# A helical minibinder on a bacterial DUF4440 protein

The surface covered by the binder spanned a helix, neighbouring strands and loops, and a proline-rich tail of a bacterial DUF4440 domain-containing protein. It mixed nonpolar patches with acidic and basic side chains. The binder had 65 residues and three helices, the second providing most of the contacts.

Target sequence: MKFMTIRSFHTLLLGLGLLAASTPLSAQTPDAQVRAAVERYNAAFTTRDLPTLKALLAEDIVLYEHSVRNIGLADVWENHLRPEVEAFENTTARFTNVRVTSTPEMALVTREYAIHATMKGKPIDAQGNETMVWVRRDSRWVVTHIHYSHPCPRPAPAQ

Starting binder: MLLAVIKEYAKDIEKNPKLAYFYLRVMYFQMVRAANDDDDDDLDEEEYAEAFEILERMYEKFGRR

Backbone model:
Amino acid sequence: MKFMTIRSFHTLLLGLGLLAASTPLSAQTPDAQVRAAVERYNAAFTTRDLPTLKALLAEDIVLYEHSVRNIGLADVWENHLRPEVEAFENTTARFTNVRVTSTPEMALVTREYAIHATMKGKPIDAQGNETMVWVRRDSRWVVTHIHYSHPCPRPAPAQ
Amino acid sequence: MLLAVIKEYAKDIEKNPKLAYFYLRVMYFQMVRAANDDDDDDLDEEEYAEAFEILERMYEKFGRR
């Protein structure tokens, strides 16, 4: 007569895993996080929130506009974005055809823009295409590359 | 109106050449607006041509980065 009593104790470990499965609704996908960062960028630009706008720029940011370049945060800030935001009054912006392609660490954003403002009492209308590259650094999304273009003025008629 | 505005921005470039690129962008916006505004049938082509020449000269002199 032989019988063996072997008991398995594996069941206890599974119960603890279920209690820890709750995830806050505030957790966002990379896509949602990037869209929120882009909206903060847009709002900071149109409301002239310079501290917020600057904080969204990567230290190594590159900005291209047609054949013109700004390289690095100091150049982009001092020679492009800050003068523009300070000079533009009553700014409104519309963005269309917005596309975000993201990973947990990097995103490509493409869009069409139309910006209206005044500067020294004169209308500013700027419209065109924009590409942005966002990266996640230190648990924040910052923009590392902006490229945009808009129509060039037609040549003057031959005389 | 267009020519006076372009001349003003050209003077701004001469006063602060480190911001030339910013003012050149604004001049571009003004030229495009003038050329493409369907509500402005009174565009003076001689004025446009003079403004365009100023923009081209300022870009050539100051627009490199």

All structures and effects on binding described here came from computation, not experiment. Each candidate carried changes to the binder and was compared with the baseline, the best design up to that point.

## 1. F22D + R65K

F22, in helix 2, lay against target P83, E84, A87 and M119, while the terminal R65 formed a salt bridge with target D75. The candidate was predicted to impair binding and could not be placed reliably on the target. Its contacts were therefore unknown, although an aspartate would plausibly be unwelcome among nonpolar groups and beside the acidic E84.

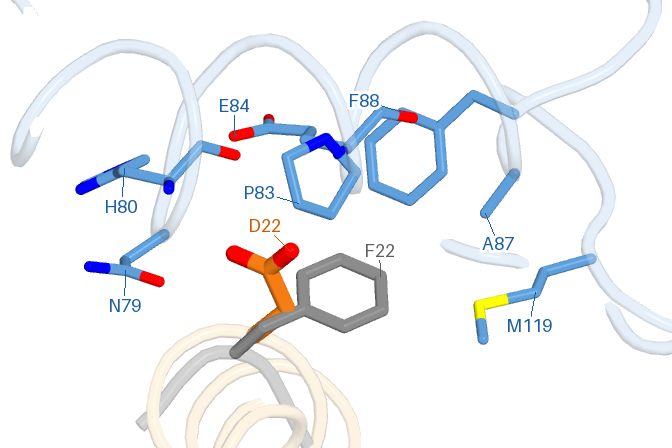
F22D, laid onto the earlier design's pose, near target P83, E84, A87 and M119, with the old side chain gray, the new one orange and target residues blue. Here and below, any dashes link polar atoms that lie close in one sampled model; the text follows the consensus of the predictions, so the two can differ.

## 2. V32I + A35L

Both positions faced the target's tail from helix 2, V32 touching P151, C152 and P153, and A35 touching R154. The pair was predicted to impair binding. No dependable binding arrangement emerged, so there were no contacts to explain the result or to separate the two changes.

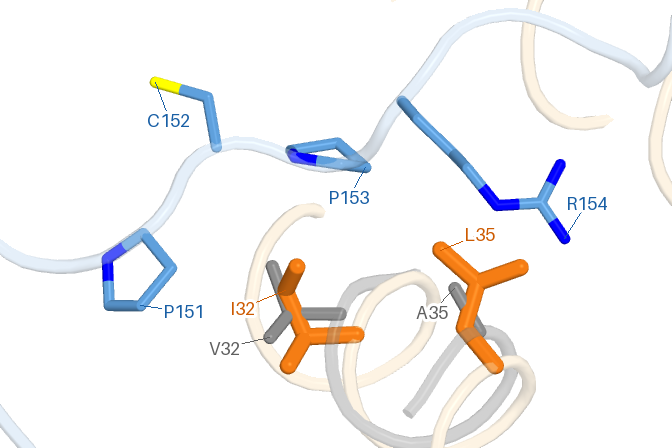
V32I and A35L beside target P151, C152, P153 and R154.

## 3. V5T + Y21Q

V5, in helix 1, touched target K122. Y21, in helix 2, hydrogen-bonded to target E65 and rested on V68 and H80.

These changes were predicted to improve binding and became the baseline. T5 still touched K122, while Q21 kept V68 and hydrogen-bonded to N70 and H80. Binder Y23 also gained a hydrogen bond to target K120, and binder R64 a salt bridge to target D75. An amide, able to both donate and accept hydrogen bonds, may have suited this polar edge, though its effect was not isolated.

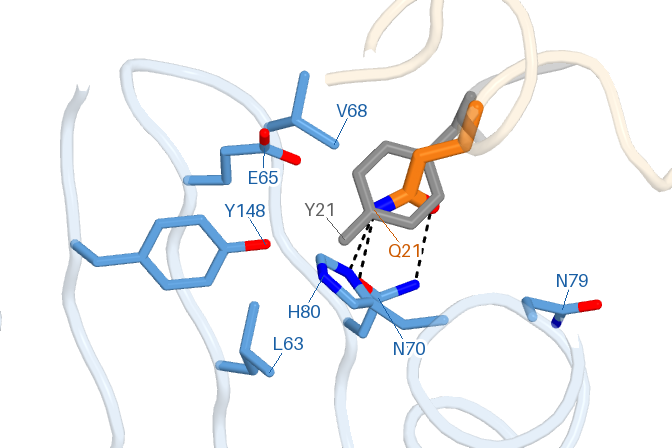
Y21Q among target E65, V68, N70 and H80.

## 4. R33H + A49V

R33, in helix 2, lay on target P123 and formed a salt bridge with D125; A49, in helix 3, only grazed target A156. The prediction was for impaired binding. V49 made closer contact with A156, but H33 lost P123 and offered D125 only a hydrogen bond. A shorter, largely uncharged histidine was probably a poor substitute beside this aspartate.

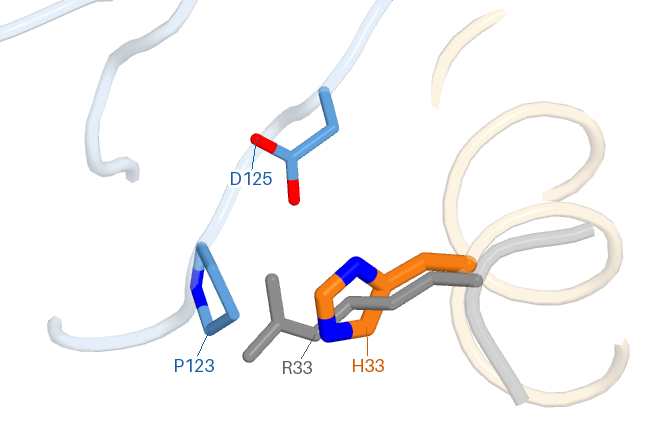
R33H next to target P123 and D125.

## 5. F22V + Y23M

In helix 2, F22 covered target P83, E84, A87, F88 and M119, and Y23 touched target M119 and hydrogen-bonded to K120. Replacing both rings was predicted to impair binding. V22 reached only P83 and E84, and M23 kept M119 without the hydrogen bond. Valine may have underfilled the patch, and the missing tyrosine hydroxyl could have added to the cost.

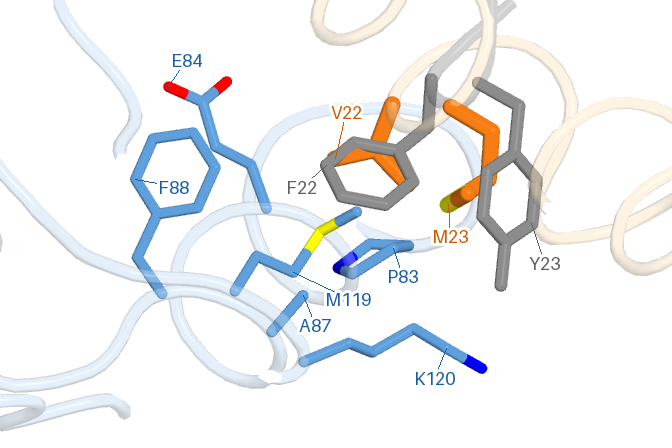
F22V and Y23M near target P83, E84, F88, M119 and K120.

## 6. Y9R + V32F

Y9, in helix 1, rested on target M119, and V32 on target P151 through P153. Predicted binding was essentially unchanged, and the baseline stood. R9 kept M119 but brought positive charge near target K120, while F32 kept the prolines and lost C152. Binder T5 and E8 lost contact with target K122, and Y23 lost its hydrogen bond. The contacts did not explain why these losses cost so little.

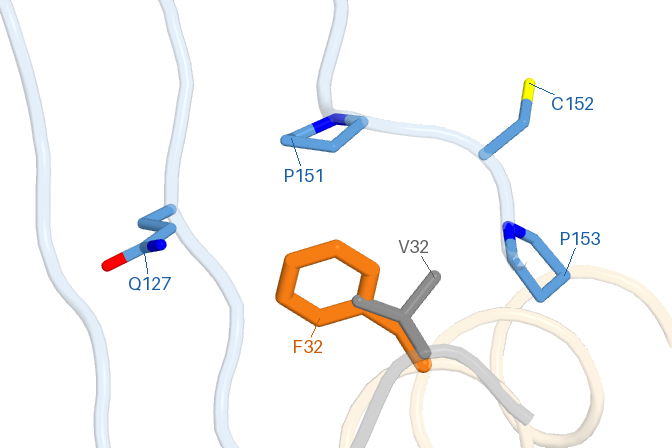
V32F against target P151, C152 and P153.

## 7. R33K + F52V

R33 met target P123 and D125, while F52, in helix 3, spread across target P153, P155 and A156. This combination was predicted to impair binding. K33 preserved the salt bridge but lost P123, and V52 retained only A156. Both had given up contact with proline rings, suggesting that charge pairing alone could not sustain the fit.

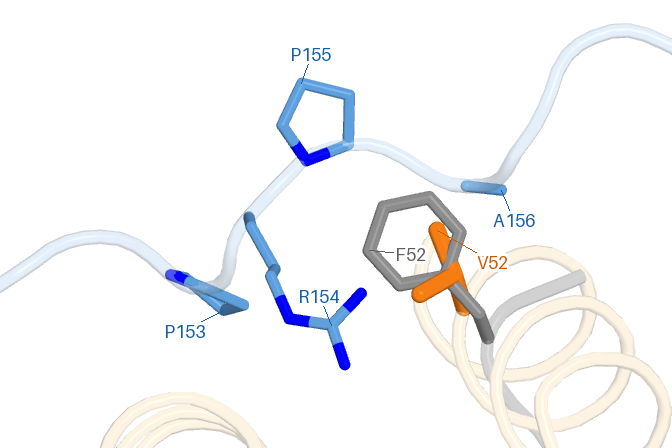
F52V beside target P153, P155 and A156.

## 8. V26K + Y28R

Within helix 2, V26 touched target M119 and Y28 touched target P153. Impaired binding was predicted, even though K26 and R28 formed salt bridges with target E84 and E65, respectively. K26 also lay among target F88, M119 and I124, where shedding water from a charged group could be costly. Meanwhile, binder Q21 lost its hydrogen bonds, so the new ion pairs may have come at the expense of existing interactions.

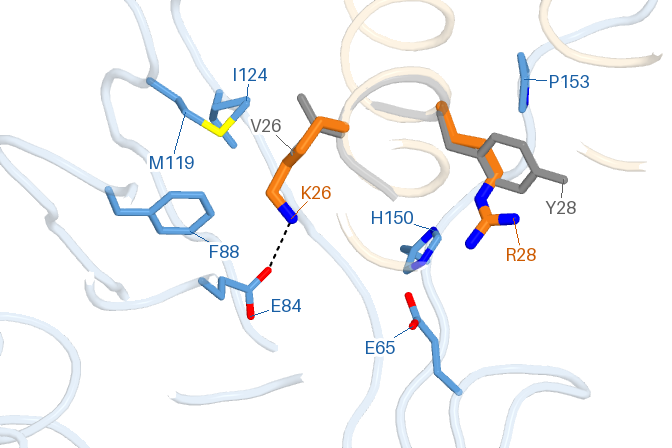
V26K and Y28R among target E65, E84, F88, M119, I124 and P153.

## 9. E45D + Y48F

Both helix 3 residues engaged target R154, E45 through a salt bridge and Y48 through packing and a backbone hydrogen bond. Together the changes were predicted to impair binding. The shorter D45 scarcely reached R154, and F48 lay against P153 and R154 with no hydroxyl to bond. Chemically modest changes had apparently removed the polar hold on this arginine.

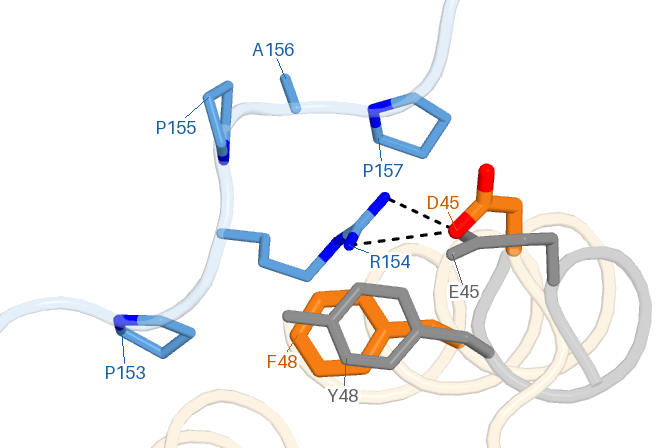
E45D and Y48F around target R154, flanked by P153 and P155.

## 10. D12E + Q30M

D12, in helix 1, formed a salt bridge with target K120, and Q30, in helix 2, hydrogen-bonded to the backbone of target P123. The candidate was predicted to leave binding about the same and was not kept. E12 had no persistent partner, while M30 settled against target K122. New packing may have offset the lost polar interactions.

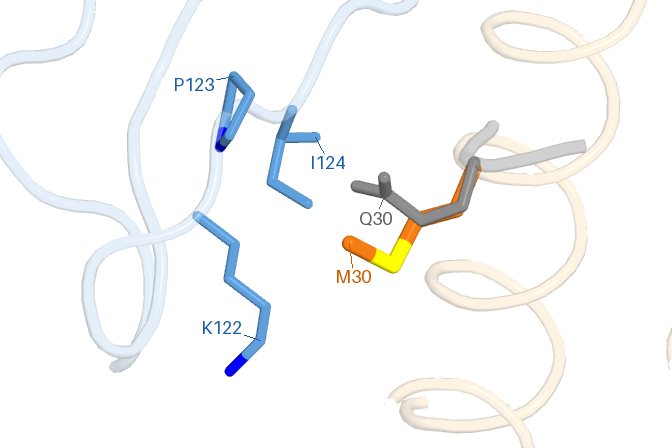
Q30M near target K122, P123 and I124.

## 11. F22L + E53R

F22 occupied the patch formed by target P83, E84, A87, F88 and M119; E53, in helix 3, had no lasting target contact. The pair was predicted to improve binding and was carried forward. L22 kept P83, E84 and M119, binder V26 gained target I124, and R53 brushed target Q159. Leucine may have fitted more comfortably than phenylalanine while reaching farther than valine, though R53 could also have contributed.

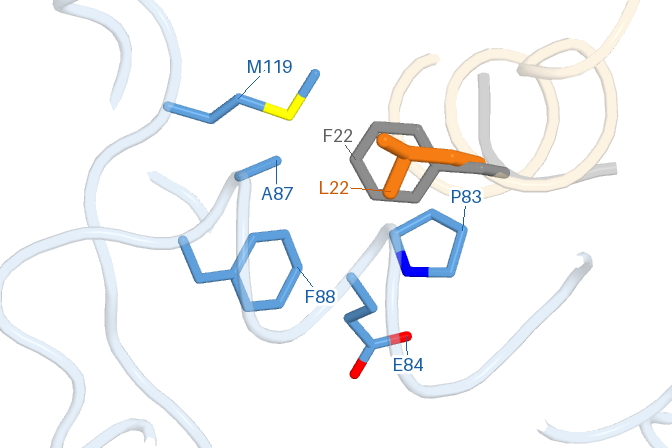
F22L among target P83, E84, A87, F88 and M119.

## 12. Y28D + R64G

Y28 lay along target H150, C152 and P153. R64, in the binder's terminal loop, touched target V68, hydrogen-bonded to the backbone of R69 and paired with D75. These changes were predicted to impair binding severely, and the candidate's position on the target was uncertain. Glycine could not have supplied the arginine's side-chain interactions, nor aspartate the ring's broad surface, but their separate costs were unknown.

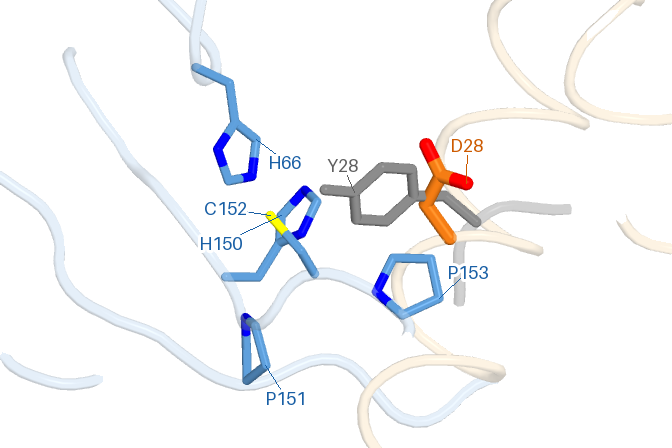
Y28D, laid onto the earlier design's pose, near target H150, C152 and P153.

## 13. A35E + A49L

A35 touched target R154, and A49 was at the fringe of target A156. Little difference in binding was predicted, so neither change was retained. E35 lay against P153 and R154 and hydrogen-bonded to the R154 backbone, while L49 reached A156. These added contacts may have been too exposed to bring a net benefit.

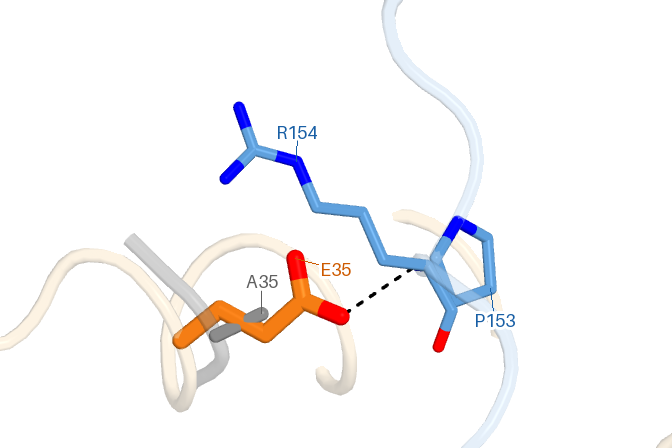
A35E beside target P153 and R154.

## 14. L22W + R53K

L22 sat on target P83, E84 and M119, while R53 lightly touched target Q159. A large impairment of binding was predicted. W22 gained A87 and F88 but lost P83, and K53 had no stable partner. Nearby, binder Q21, Y23 and V26 lost their interactions with target H80, M119 and I124, respectively. The bulky indole probably disturbed the seating of helix 2.

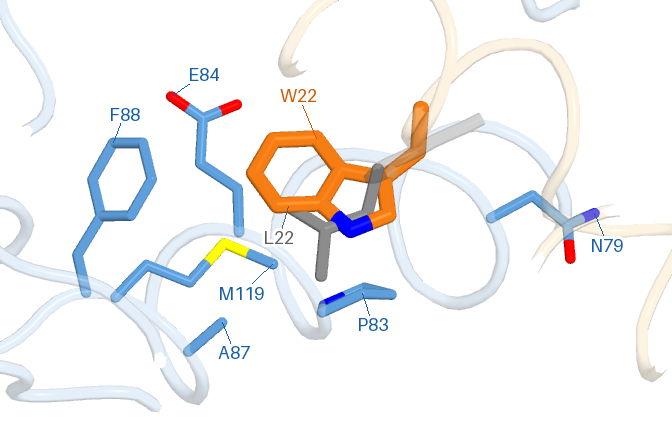
L22W among target P83, E84, A87, F88 and M119.

## 15. R25T + Y48E

R25, in helix 2, bridged target E65 and E84 and hydrogen-bonded to H80; Y48 held target R154. The candidate was predicted to impair binding. T25 hardly reached the glutamates, and E48 made only glancing contact with R154 despite its complementary charge. Binder E45 also lost its salt bridge to R154. Two separate polar anchors thus appeared to have loosened at once.

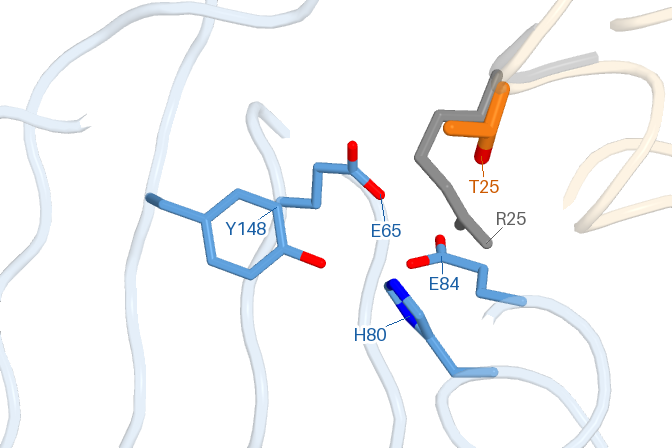
R25T near target E65, H80, E84 and Y148.

## 16. Y9F + Q30M

Y9 now only skimmed target M119, K120 and K122, and Q30 hydrogen-bonded to the backbone of target P123. This pairing was predicted to improve binding and became the baseline. F9 rested on K120 and M30 on K122, while binder V26 gained target F88. The lysines' hydrocarbon stems likely offered useful nonpolar surface. Q30M had brought no net gain in candidate 10, so F9, the retained D12 salt bridge, or both may have made the difference.

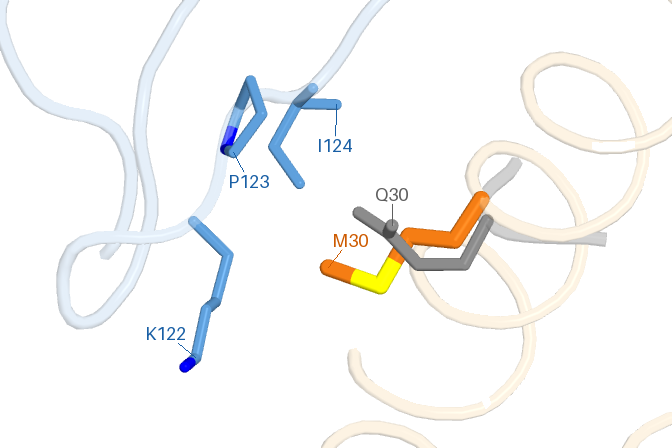
Q30M alongside target K122, P123 and I124.

## 17. D37A + F52Y

D37, in a binder loop, had no regular target partner, whereas F52 covered target P153, P155 and A156. Binding was predicted to stay much the same, and the baseline remained. A37 made no steady contact either, and Y52 kept the ring's partners while adding R154. The tail seemed to accept either aromatic side chain.

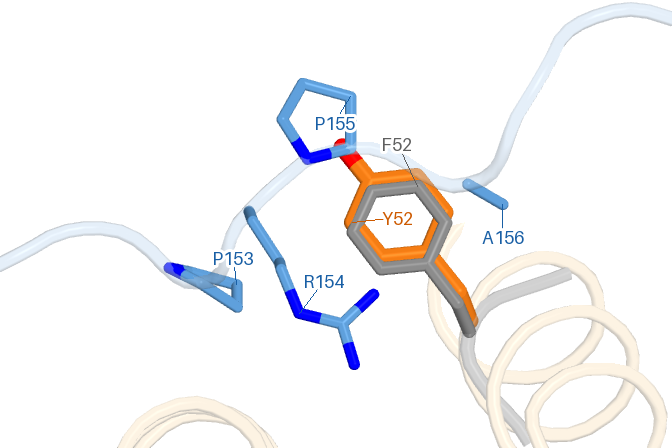
F52Y against target P153, R154, P155 and A156.

## 18. L43K + A49V

L43, in a binder loop, grazed target R154, and A49 grazed target A156 and P157. No appreciable effect on binding was predicted, and the candidate was set aside. K43 had no sustained contact, while V49 touched A156. The apparent tolerance of A49V pointed to R33H as the likelier liability in candidate 4.

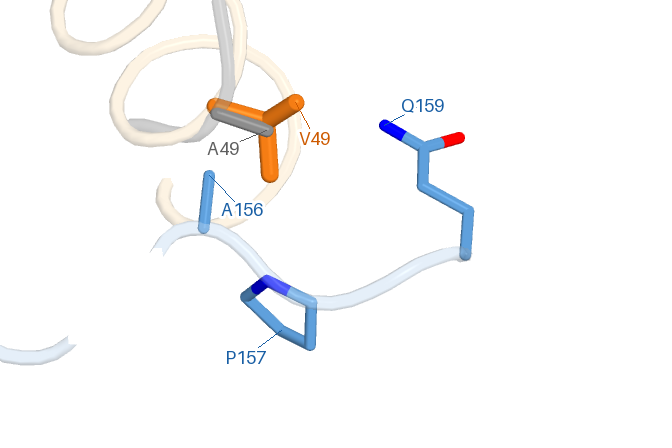
A49V near target A156, P157 and Q159.

## 19. Y28E + F52Y

Y28 rested on target H150, C152 and P153, and F52 on target P153, P155 and A156. Predicted binding was about level with the baseline, which was retained. E28 kept only P153, while Y52 again added R154. Position 28 could apparently accept an acid in this setting, suggesting that R64G, or aspartate's shorter reach, mattered more than negative charge in candidate 12.

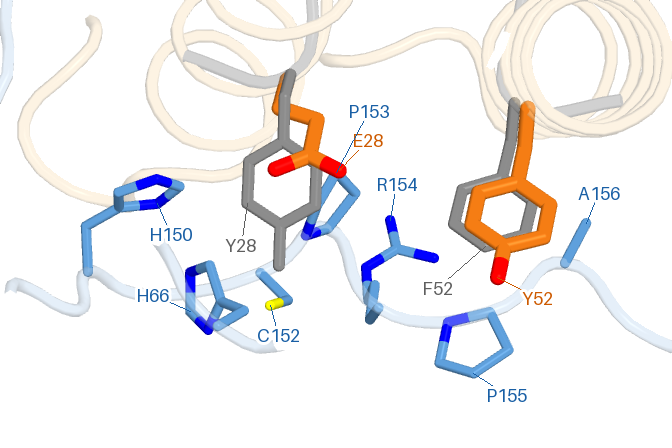
Y28E and F52Y near target H150, C152, P153, R154, P155 and A156.

## The final design

Candidate 16 was the best overall, carrying V5T, Y9F, Y21Q, F22L, Q30M and E53R. It was predicted to improve binding greatly over the starting design, with a confidently modelled interface.

Final binder: MLLATIKEFAKDIEKNPKLAQLYLRVMYFMMVRAANDDDDDDLDEEEYAEAFRILERMYEKFGRR

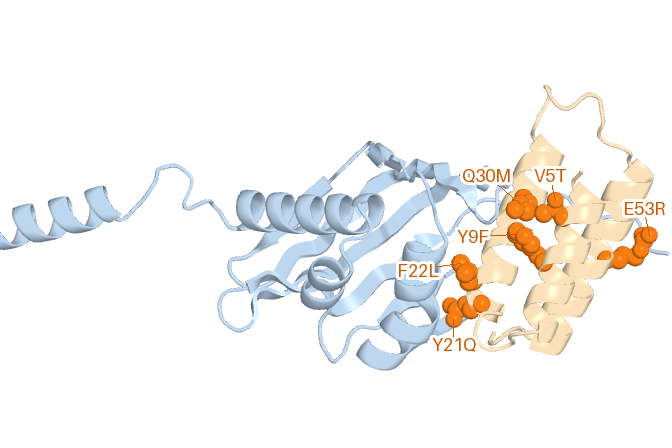
The whole final complex, with the target pale blue, the binder pale orange and side chains that differ from the start as orange spheres.

## What this target wanted from a binder

Because changes came in pairs, preferences at single positions remained inferences. In helix 2, the predictions favored a medium-sized hydrophobic residue at 22, with leucine on target P83, E84 and M119, and nonpolar V26 against target F88, M119 and I124. Polar partners flanked this core: binder Q21 for target N70 and H80, R25 for target E65 and E84, and R33 for target P123 and D125.

Along the target's tail, they favored an aromatic ring at binder 52 over the prolines, and the reach of E45 and the hydroxyl of Y48 at target R154. Binder F9 and M30 suited the stems of target K120 and K122, with D12 pairing with K120. Binder R64 appeared worth keeping for target D75, while positions 37, 43 and 49 seemed permissive.

The predictions argued against aspartate, valine or tryptophan at binder 22, a charge at 26, and shortening the polar anchors, even with their charge preserved. They favored side chains that fitted without disturbing their neighbours over those that simply added contacts.